Biochemist: The target is an AlpA family transcriptional regulator: MPNSSQDGDTLINKQTVSFKVGFGKTKLAEMVKNNQFPQPIRFSQNCIRWRLSEVNQWIEEQAATRNIQGGNE

The starting antibody Fv is: VH: QVQLQESGGDLVKPGGSLRLSCAASGFTFSDYLMNWVRQAPGKGLEWLSSIDRDGDETNYADSVKGRFTISRDNAKNSLYLQMNSLRAEDTAVYYCARSSGYSGSYHQGDYWGQGTLVTVSS VL: QSALTQPPSASGSPGQSVTISCTGTSSDAEDFELVSWYQQHPGKAPKLMIYENSKRPSGVPDRFSGSKSGNTASLTVSGLQAEDEADYFCSSVLINNKLVFGGGTKLTVL

Computed backbone of the complex, before any changes:
Amino acid sequence: MPNSSQDGDTLINKQTVSFKVGFGKTKLAEMVKNNQFPQPIRFSQNCIRWRLSEVNQWIEEQAATRNIQGGNE
Amino acid sequence: QVQLQESGGDLVKPGGSLRLSCAASGFTFSDYLMNWVRQAPGKGLEWLSSIDRDGDETNYADSVKGRFTISRDNAKNSLYLQMNSLRAEDTAVYYCARSSGYSGSYHQGDYWGQGTLVTVSS
Amino acid sequence: QSALTQPPSASGSPGQSVTISCTGTSSDAEDFELVSWYQQHPGKAPKLMIYENSKRPSGVPDRFSGSKSGNTASLTVSGLQAEDEADYFCSSVLINNKLVFGGGTKLTVL
């Protein structure tokens, strides 16, 4: 399985992505299929990972969209 | 300011039921995954359950699976924990915690309520 | 017992540094990717000190730092102060969709 380290771009699994972005795994899979979320890196049938940096960039892009529309928390 | 306030803690007999509530304010509640976490007297933190932003996916610790049900009502900014078949070992302070959400910061709680005490005793 | 193992206690003198470890008890490093750390004073709710291994929330002093290598994460408290005396918990998500807290470390400032 791929190595995850603090000093490089960390690879994270689906469970970690799901909890990080707050969407359930079924919705996450649907978003990936529809190109509404970063595509994972596939190492094997049962080993897929995302680059932490790409997930973070997607999050920032969603936040920027809210700011352009005048969204406030 | 972000606030979470738990309520519904009480003294109940073994086998009884309680429903805990957590009222959220000061943030967009529907943007966040939420957790219930408990702490028995003098003990550490025990994660119990999580619920995703729109309530479609729930997860439970083995110790409570089948007995506790997490739910949320985003229109009312409220998180709930229905607790059935209570046991003495369920005696604890129960916290709701705002987990990851809009910012994508990975954690199990950046804001926590003050807790509500549940005592299960004969 | 927790799947994340912490020493039950740690101590240091004011101004010194203390490191608290958090180790996955399984050999499966895949379910121990991102770690958060919580401080809890008696009678209070936990406070998030570190998330995603090494990031500090706004308002947490930079003398709190975190790192992770393999299946061991570390919280380092430098420049110890009396108010750092508290319980410290690590947390992560495991491969079986379960969130877990470590058993906690009581930090004493001598």

Where do they meet?

Structural biologist: The modelled site centres on target Gln15 to Lys25, a helix and loop exposing Phe19 and Lys20. It extends to strand residues Ile12, Asn13 and Arg49 and the helix carrying Glu60 and Arg66. All structures and binding outcomes here are computed, and none is measured. Numbering is sequential along each chain; antibody residues are marked heavy or light, and the rest are the target's.

Biochemist: What about methionine in place of light Glu33 and alanine in place of light Lys98?

Structural biologist: Predicted binding is improved, making this mutant the incumbent. In CDR-L1, methionine trades glutamate's hydrogen bonds and Arg49 salt bridge for packing against Arg49, still touching Ile12 and Asn13. Light position 98 makes no steady contact either way, but neither mutation can take sole credit.

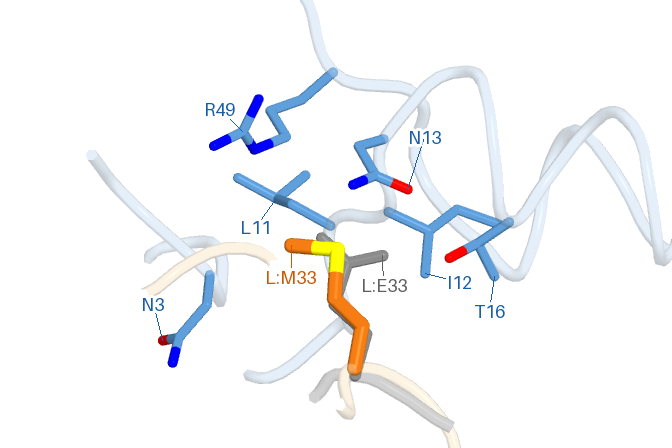
Methionine (orange) in place of light Glu33 (gray), with target Ile12, Asn13 and Arg49 (blue). Each close-up shows one of several predicted models, with close polar atoms joined by dashes; the text goes by what most predictions agree on, which may be fewer bonds.

Biochemist: And glycine in place of heavy Ser103, with glutamate in place of light Met33?

Structural biologist: Predicted binding is essentially unchanged, so the incumbent stays. Glycine loses only glancing CDR-H3 contacts, while glutamate recovers its hydrogen bonds and salt bridge. This strand patch may accept either polar bonding or packing.

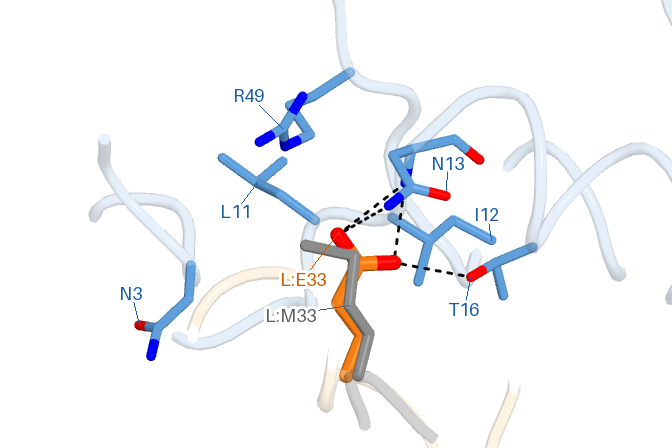
Glutamate in place of light Met33, with target Asn13, Thr16 and Arg49.

Biochemist: Phenylalanine in place of heavy Leu33 and methionine in place of heavy Arg53?

Structural biologist: That ranks far lower, with no reliable pose. The CDR-H1 leucine lies against Phe19 and Gly22, the CDR-H2 arginine against Gly22 and Phe23. A ring may crowd this loop, or arginine may be needed.

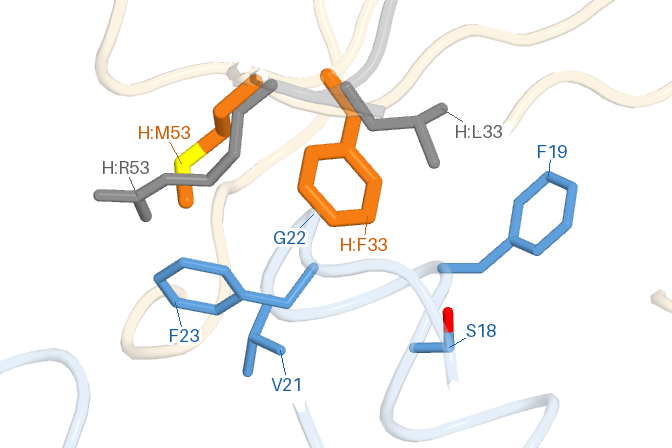
Phenylalanine in place of heavy Leu33 and methionine in place of heavy Arg53, overlaid on the incumbent's pose by target Phe19, Gly22 and Phe23.

Biochemist: Aspartate in place of both heavy Ser105 and light Glu30?

Structural biologist: Predicted binding is greatly reduced. Heavy position 105, in CDR-H3, loses its backbone hydrogen bond to Glu60, while the shorter CDR-L1 acid still bonds to Asn13 and Arg49. These contacts do not readily explain so large a drop.

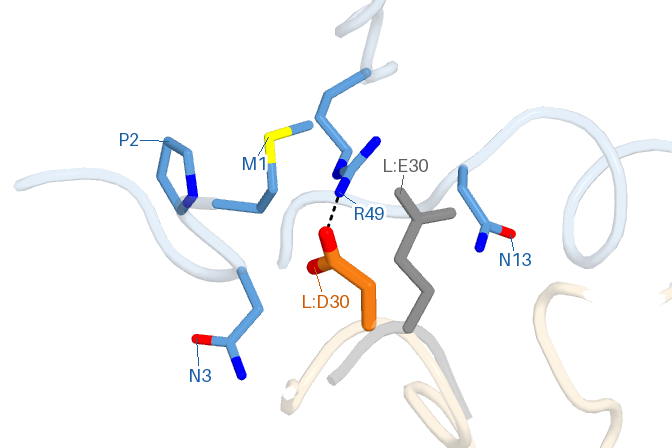
Aspartate in place of light Glu30, with target Met1, Asn13 and Arg49.

Biochemist: How about valine in place of heavy Leu33, with glutamate in place of light Met33?

Structural biologist: This mutant ranks far lower, and its pose shifts. Valine reaches Gly22 but not Phe19, and glutamate forms hydrogen bonds without regaining the Arg49 salt bridge.

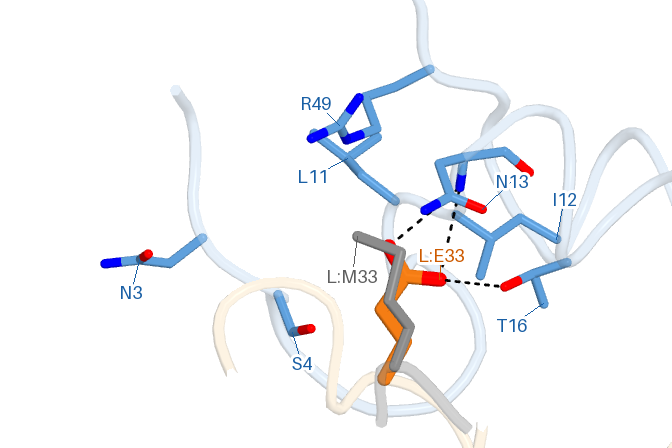
Glutamate in place of light Met33, with target Ile12, Asn13 and Thr16.

Biochemist: Methionine in place of heavy Ser50 and glutamine in place of heavy Ser99?

Structural biologist: The pair is predicted to improve binding and joins the incumbent. Methionine in CDR-H2 meets Phe19 as serine does, perhaps covering the ring better with its longer nonpolar chain. Heavy position 99 only grazes Phe19 either way. CDR-L3 also gains contacts with Gln15, Thr16 and Lys25.

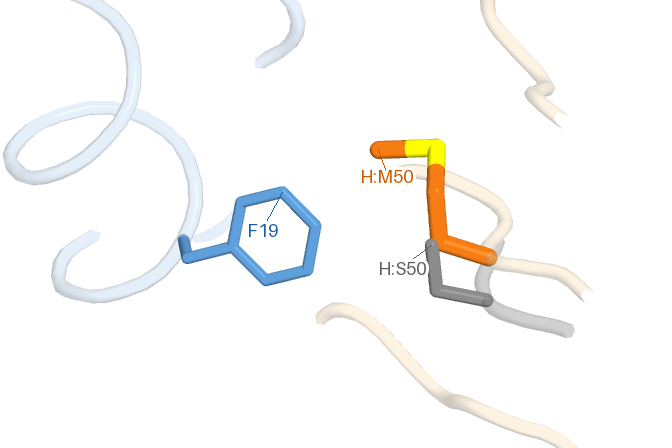
Methionine in place of heavy Ser50, with target Phe19.

Biochemist: Asparagine in place of heavy Asp52 and isoleucine in place of light Leu94?

Structural biologist: Predicted binding is sharply reduced. The CDR-H2 aspartate hydrogen-bonds to the Gly24 backbone; asparagine bonds to Gly22 instead, in a shifted pose where heavy Arg53 loses its hold on Gly22. Light position 94 still just brushes Gln15, so the aspartate's loss seems the likelier cause.

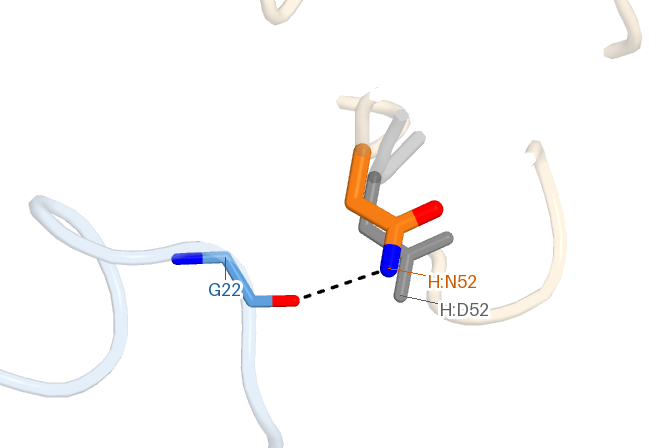
Asparagine in place of heavy Asp52 by target Gly22, with the old binder overlaid on the new pose.

Biochemist: What of leucine in place of heavy Gly101 and aspartate in place of light Asn97?

Structural biologist: They are predicted to impair binding severely, despite a new CDR-L3 salt bridge to Lys25. Leucine only skims Lys20 and Ile59, and heavy Ser105 loses its backbone bond to Glu60. CDR-H3 may need glycine's flexibility, though that mutation is not isolated.

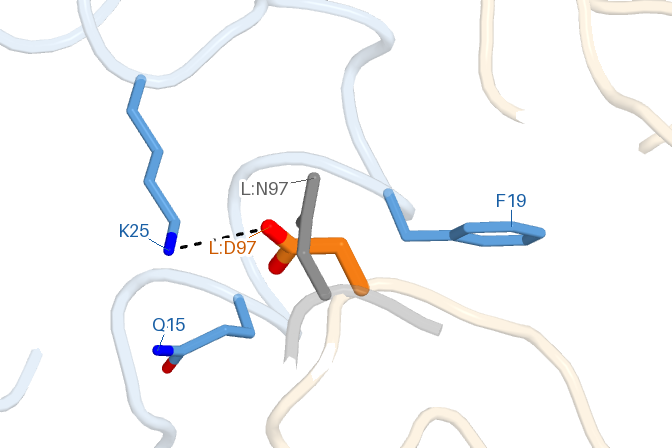
Aspartate in place of light Asn97, with target Gln15 and Lys25.

Biochemist: Arginine in place of heavy Thr28 and methionine in place of light Val93?

Structural biologist: The mutant ranks much lower. Arginine brings a positive CDR-H1 charge near Arg66, which threonine hardly touches, suggesting repulsion. In CDR-L3, methionine keeps Gln15 and Phe19 but loses Thr16.

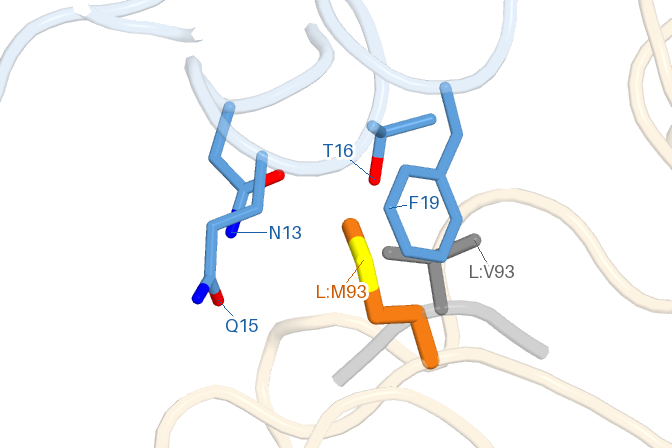
Methionine in place of light Val93, with target Gln15, Thr16 and Phe19.

Biochemist: Valine in place of heavy Tyr102 and isoleucine in place of light Met33?

Structural biologist: Predicted binding is about the same, and neither is kept. Valine gives up the CDR-H3 tyrosine's contacts with Asn56, Ile59 and Glu60; isoleucine retains Ile12 and Asn13 but not Arg49. The lost contacts appear dispensable here.

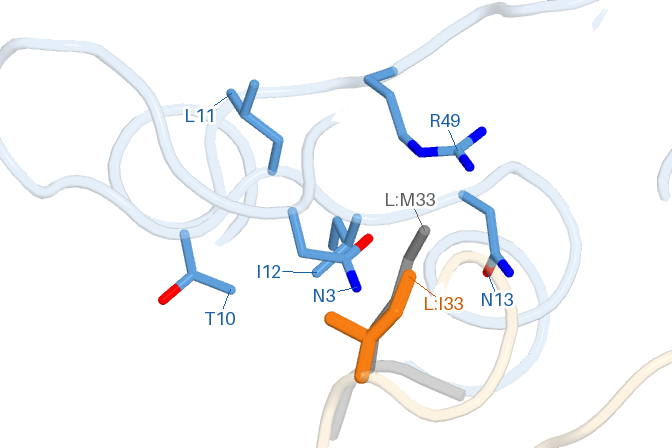
Isoleucine in place of light Met33, with target Ile12, Asn13 and Arg49.

Biochemist: And valine in place of light Asp31, with tryptophan in place of light Asn97?

Structural biologist: That ranks far lower, and no trustworthy pose emerges. Valine cannot make aspartate's salt bridge to Arg49, and tryptophan may be too bulky where asparagine rests on Gln15 and Lys25. Either could be responsible.

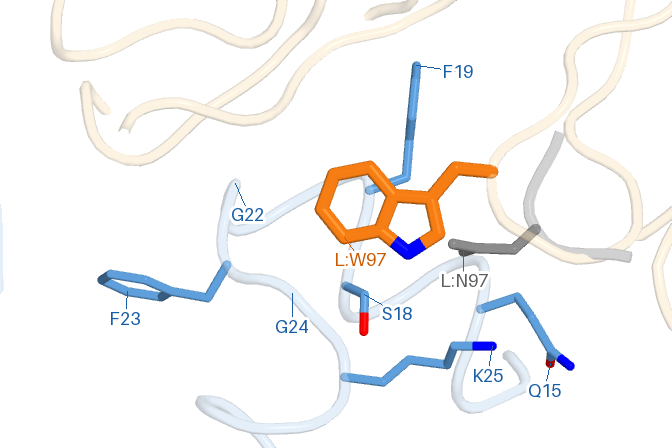
Tryptophan in place of light Asn97, with target Gln15, Phe19 and Lys25.

Biochemist: Serine in place of heavy Leu33 and aspartate in place of light Glu52?

Structural biologist: It ranks about level with the incumbent, which stays. Serine keeps Gly22 but loses Phe19; the CDR-L2 aspartate preserves the Lys20 salt bridge and adds a hydrogen bond to Asn56. Leucine's contact with Phe19 thus seems optional, perhaps because heavy Met50 or the new bond compensates.

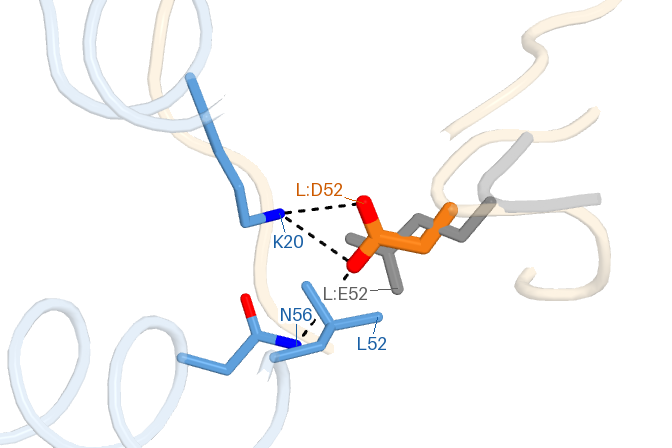
Aspartate in place of light Glu52, with target Lys20, Leu52 and Asn56.

Biochemist: Aspartate in place of heavy Ser105, now with isoleucine in place of light Val93?

Structural biologist: Predicted binding is roughly unchanged, and the incumbent holds. Aspartate loses the hydrogen bonds to Glu60, and isoleucine loses Thr16. Those losses alone therefore seem unlikely to explain the earlier drops involving these positions.

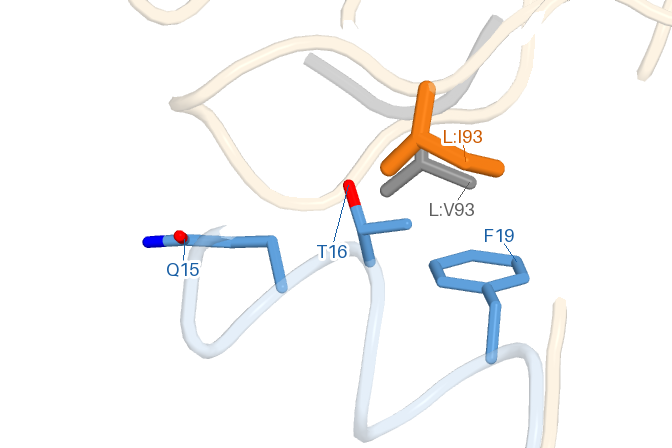
Isoleucine in place of light Val93, with target Gln15, Thr16 and Phe19.

Biochemist: Glycine in place of heavy Asp31, with glutamate in place of light Met33?

Structural biologist: Predicted binding is reduced. Glycine removes the CDR-H1 salt bridge to Arg66, while glutamate forms one with Arg49. Since an earlier mutant tolerates this glutamate, the missing aspartate is the stronger suspect.

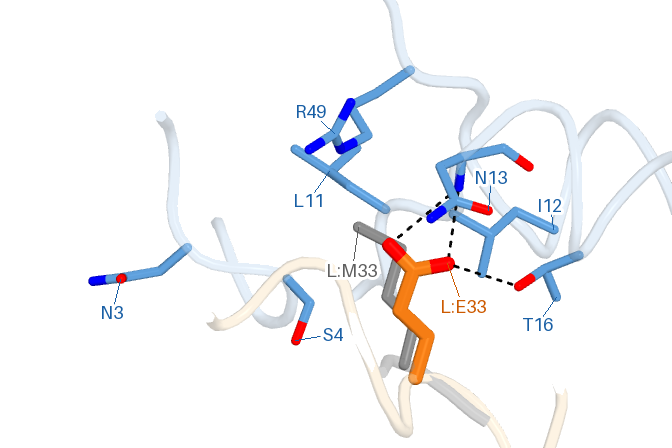
Glutamate in place of light Met33, with target Ser4, Asn13 and Arg49.

Biochemist: Phenylalanine in place of heavy Tyr106 and glutamine in place of light Ala98?

Structural biologist: These are predicted to impair binding greatly. The CDR-H3 ring moves from Ala63 to Phe19 and Lys20, glutamine loses alanine's faint touch on Phe19, and heavy Asp52 releases Gly24. Which mutation drives this rearrangement is unclear.

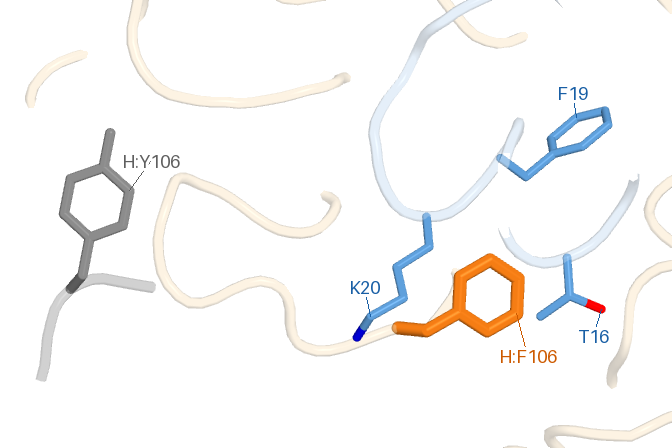
Phenylalanine in place of heavy Tyr106 by target Phe19 and Lys20, with the old binder overlaid on the new pose.

Biochemist: Tyrosine in place of heavy Leu33 and asparagine in place of heavy Arg53?

Structural biologist: This ranks far lower, without a dependable pose. The incumbent's contacts with Phe19 and Val21 to Phe23 are presumably disrupted, but again the added ring cannot be separated from the missing arginine.

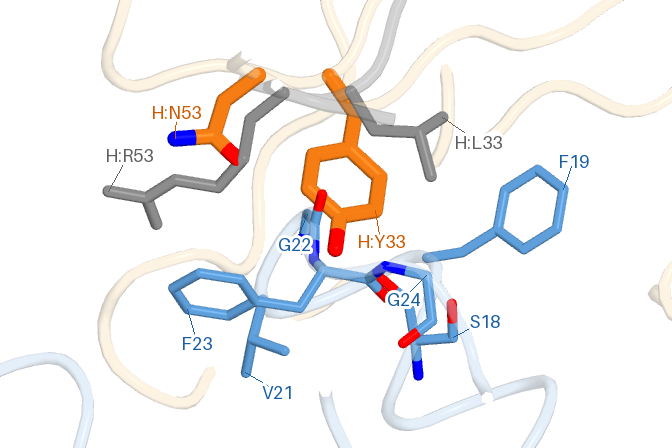
Tyrosine in place of heavy Leu33 and asparagine in place of heavy Arg53, overlaid on the incumbent's pose by target Phe19, Gly22 and Phe23.

Biochemist: Which design ranks highest overall?

Structural biologist: The incumbent with light Met33, light Ala98, heavy Met50 and heavy Gln99. It ranks far above the start, with a moderately confident predicted interface: VH: QVQLQESGGDLVKPGGSLRLSCAASGFTFSDYLMNWVRQAPGKGLEWLSMIDRDGDETNYADSVKGRFTISRDNAKNSLYLQMNSLRAEDTAVYYCARQSGYSGSYHQGDYWGQGTLVTVSS VL: QSALTQPPSASGSPGQSVTISCTGTSSDAEDFMLVSWYQQHPGKAPKLMIYENSKRPSGVPDRFSGSKSGNTASLTVSGLQAEDEADYFCSSVLINNALVFGGGTKLTVL

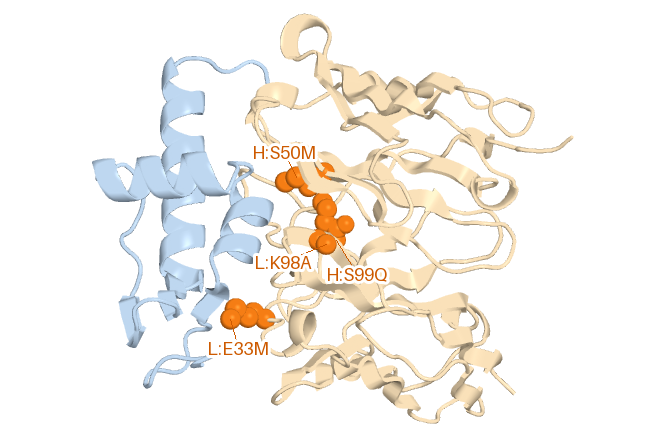
The final complex, target pale blue and binder pale orange, with side chains that differ from the start as orange spheres.

Biochemist: So what does this target want from a binder?

Structural biologist: The predictions favor nonpolar side chains around Phe19: heavy Met50, light Leu99, and valine or isoleucine at light 93. They favor heavy Asp52 and heavy Arg53 along the backbone from Val21 to Gly24, and acids facing the basic residues: heavy Asp31 for Arg66, light Asp31 for Arg49, and either acid at light 52 for Lys20. Light 33 can accommodate methionine, isoleucine or, in some settings, glutamate.

Because the mutations come in pairs, the warnings are inferences. The predictions argue against aromatics at heavy 33 combined with loss of heavy Arg53, positive charge near Arg66, and replacing heavy Gly101, heavy Tyr106 or light Asn97. They favor preserving the fit around Phe19 and its neighboring loop over adding a salt bridge at its expense.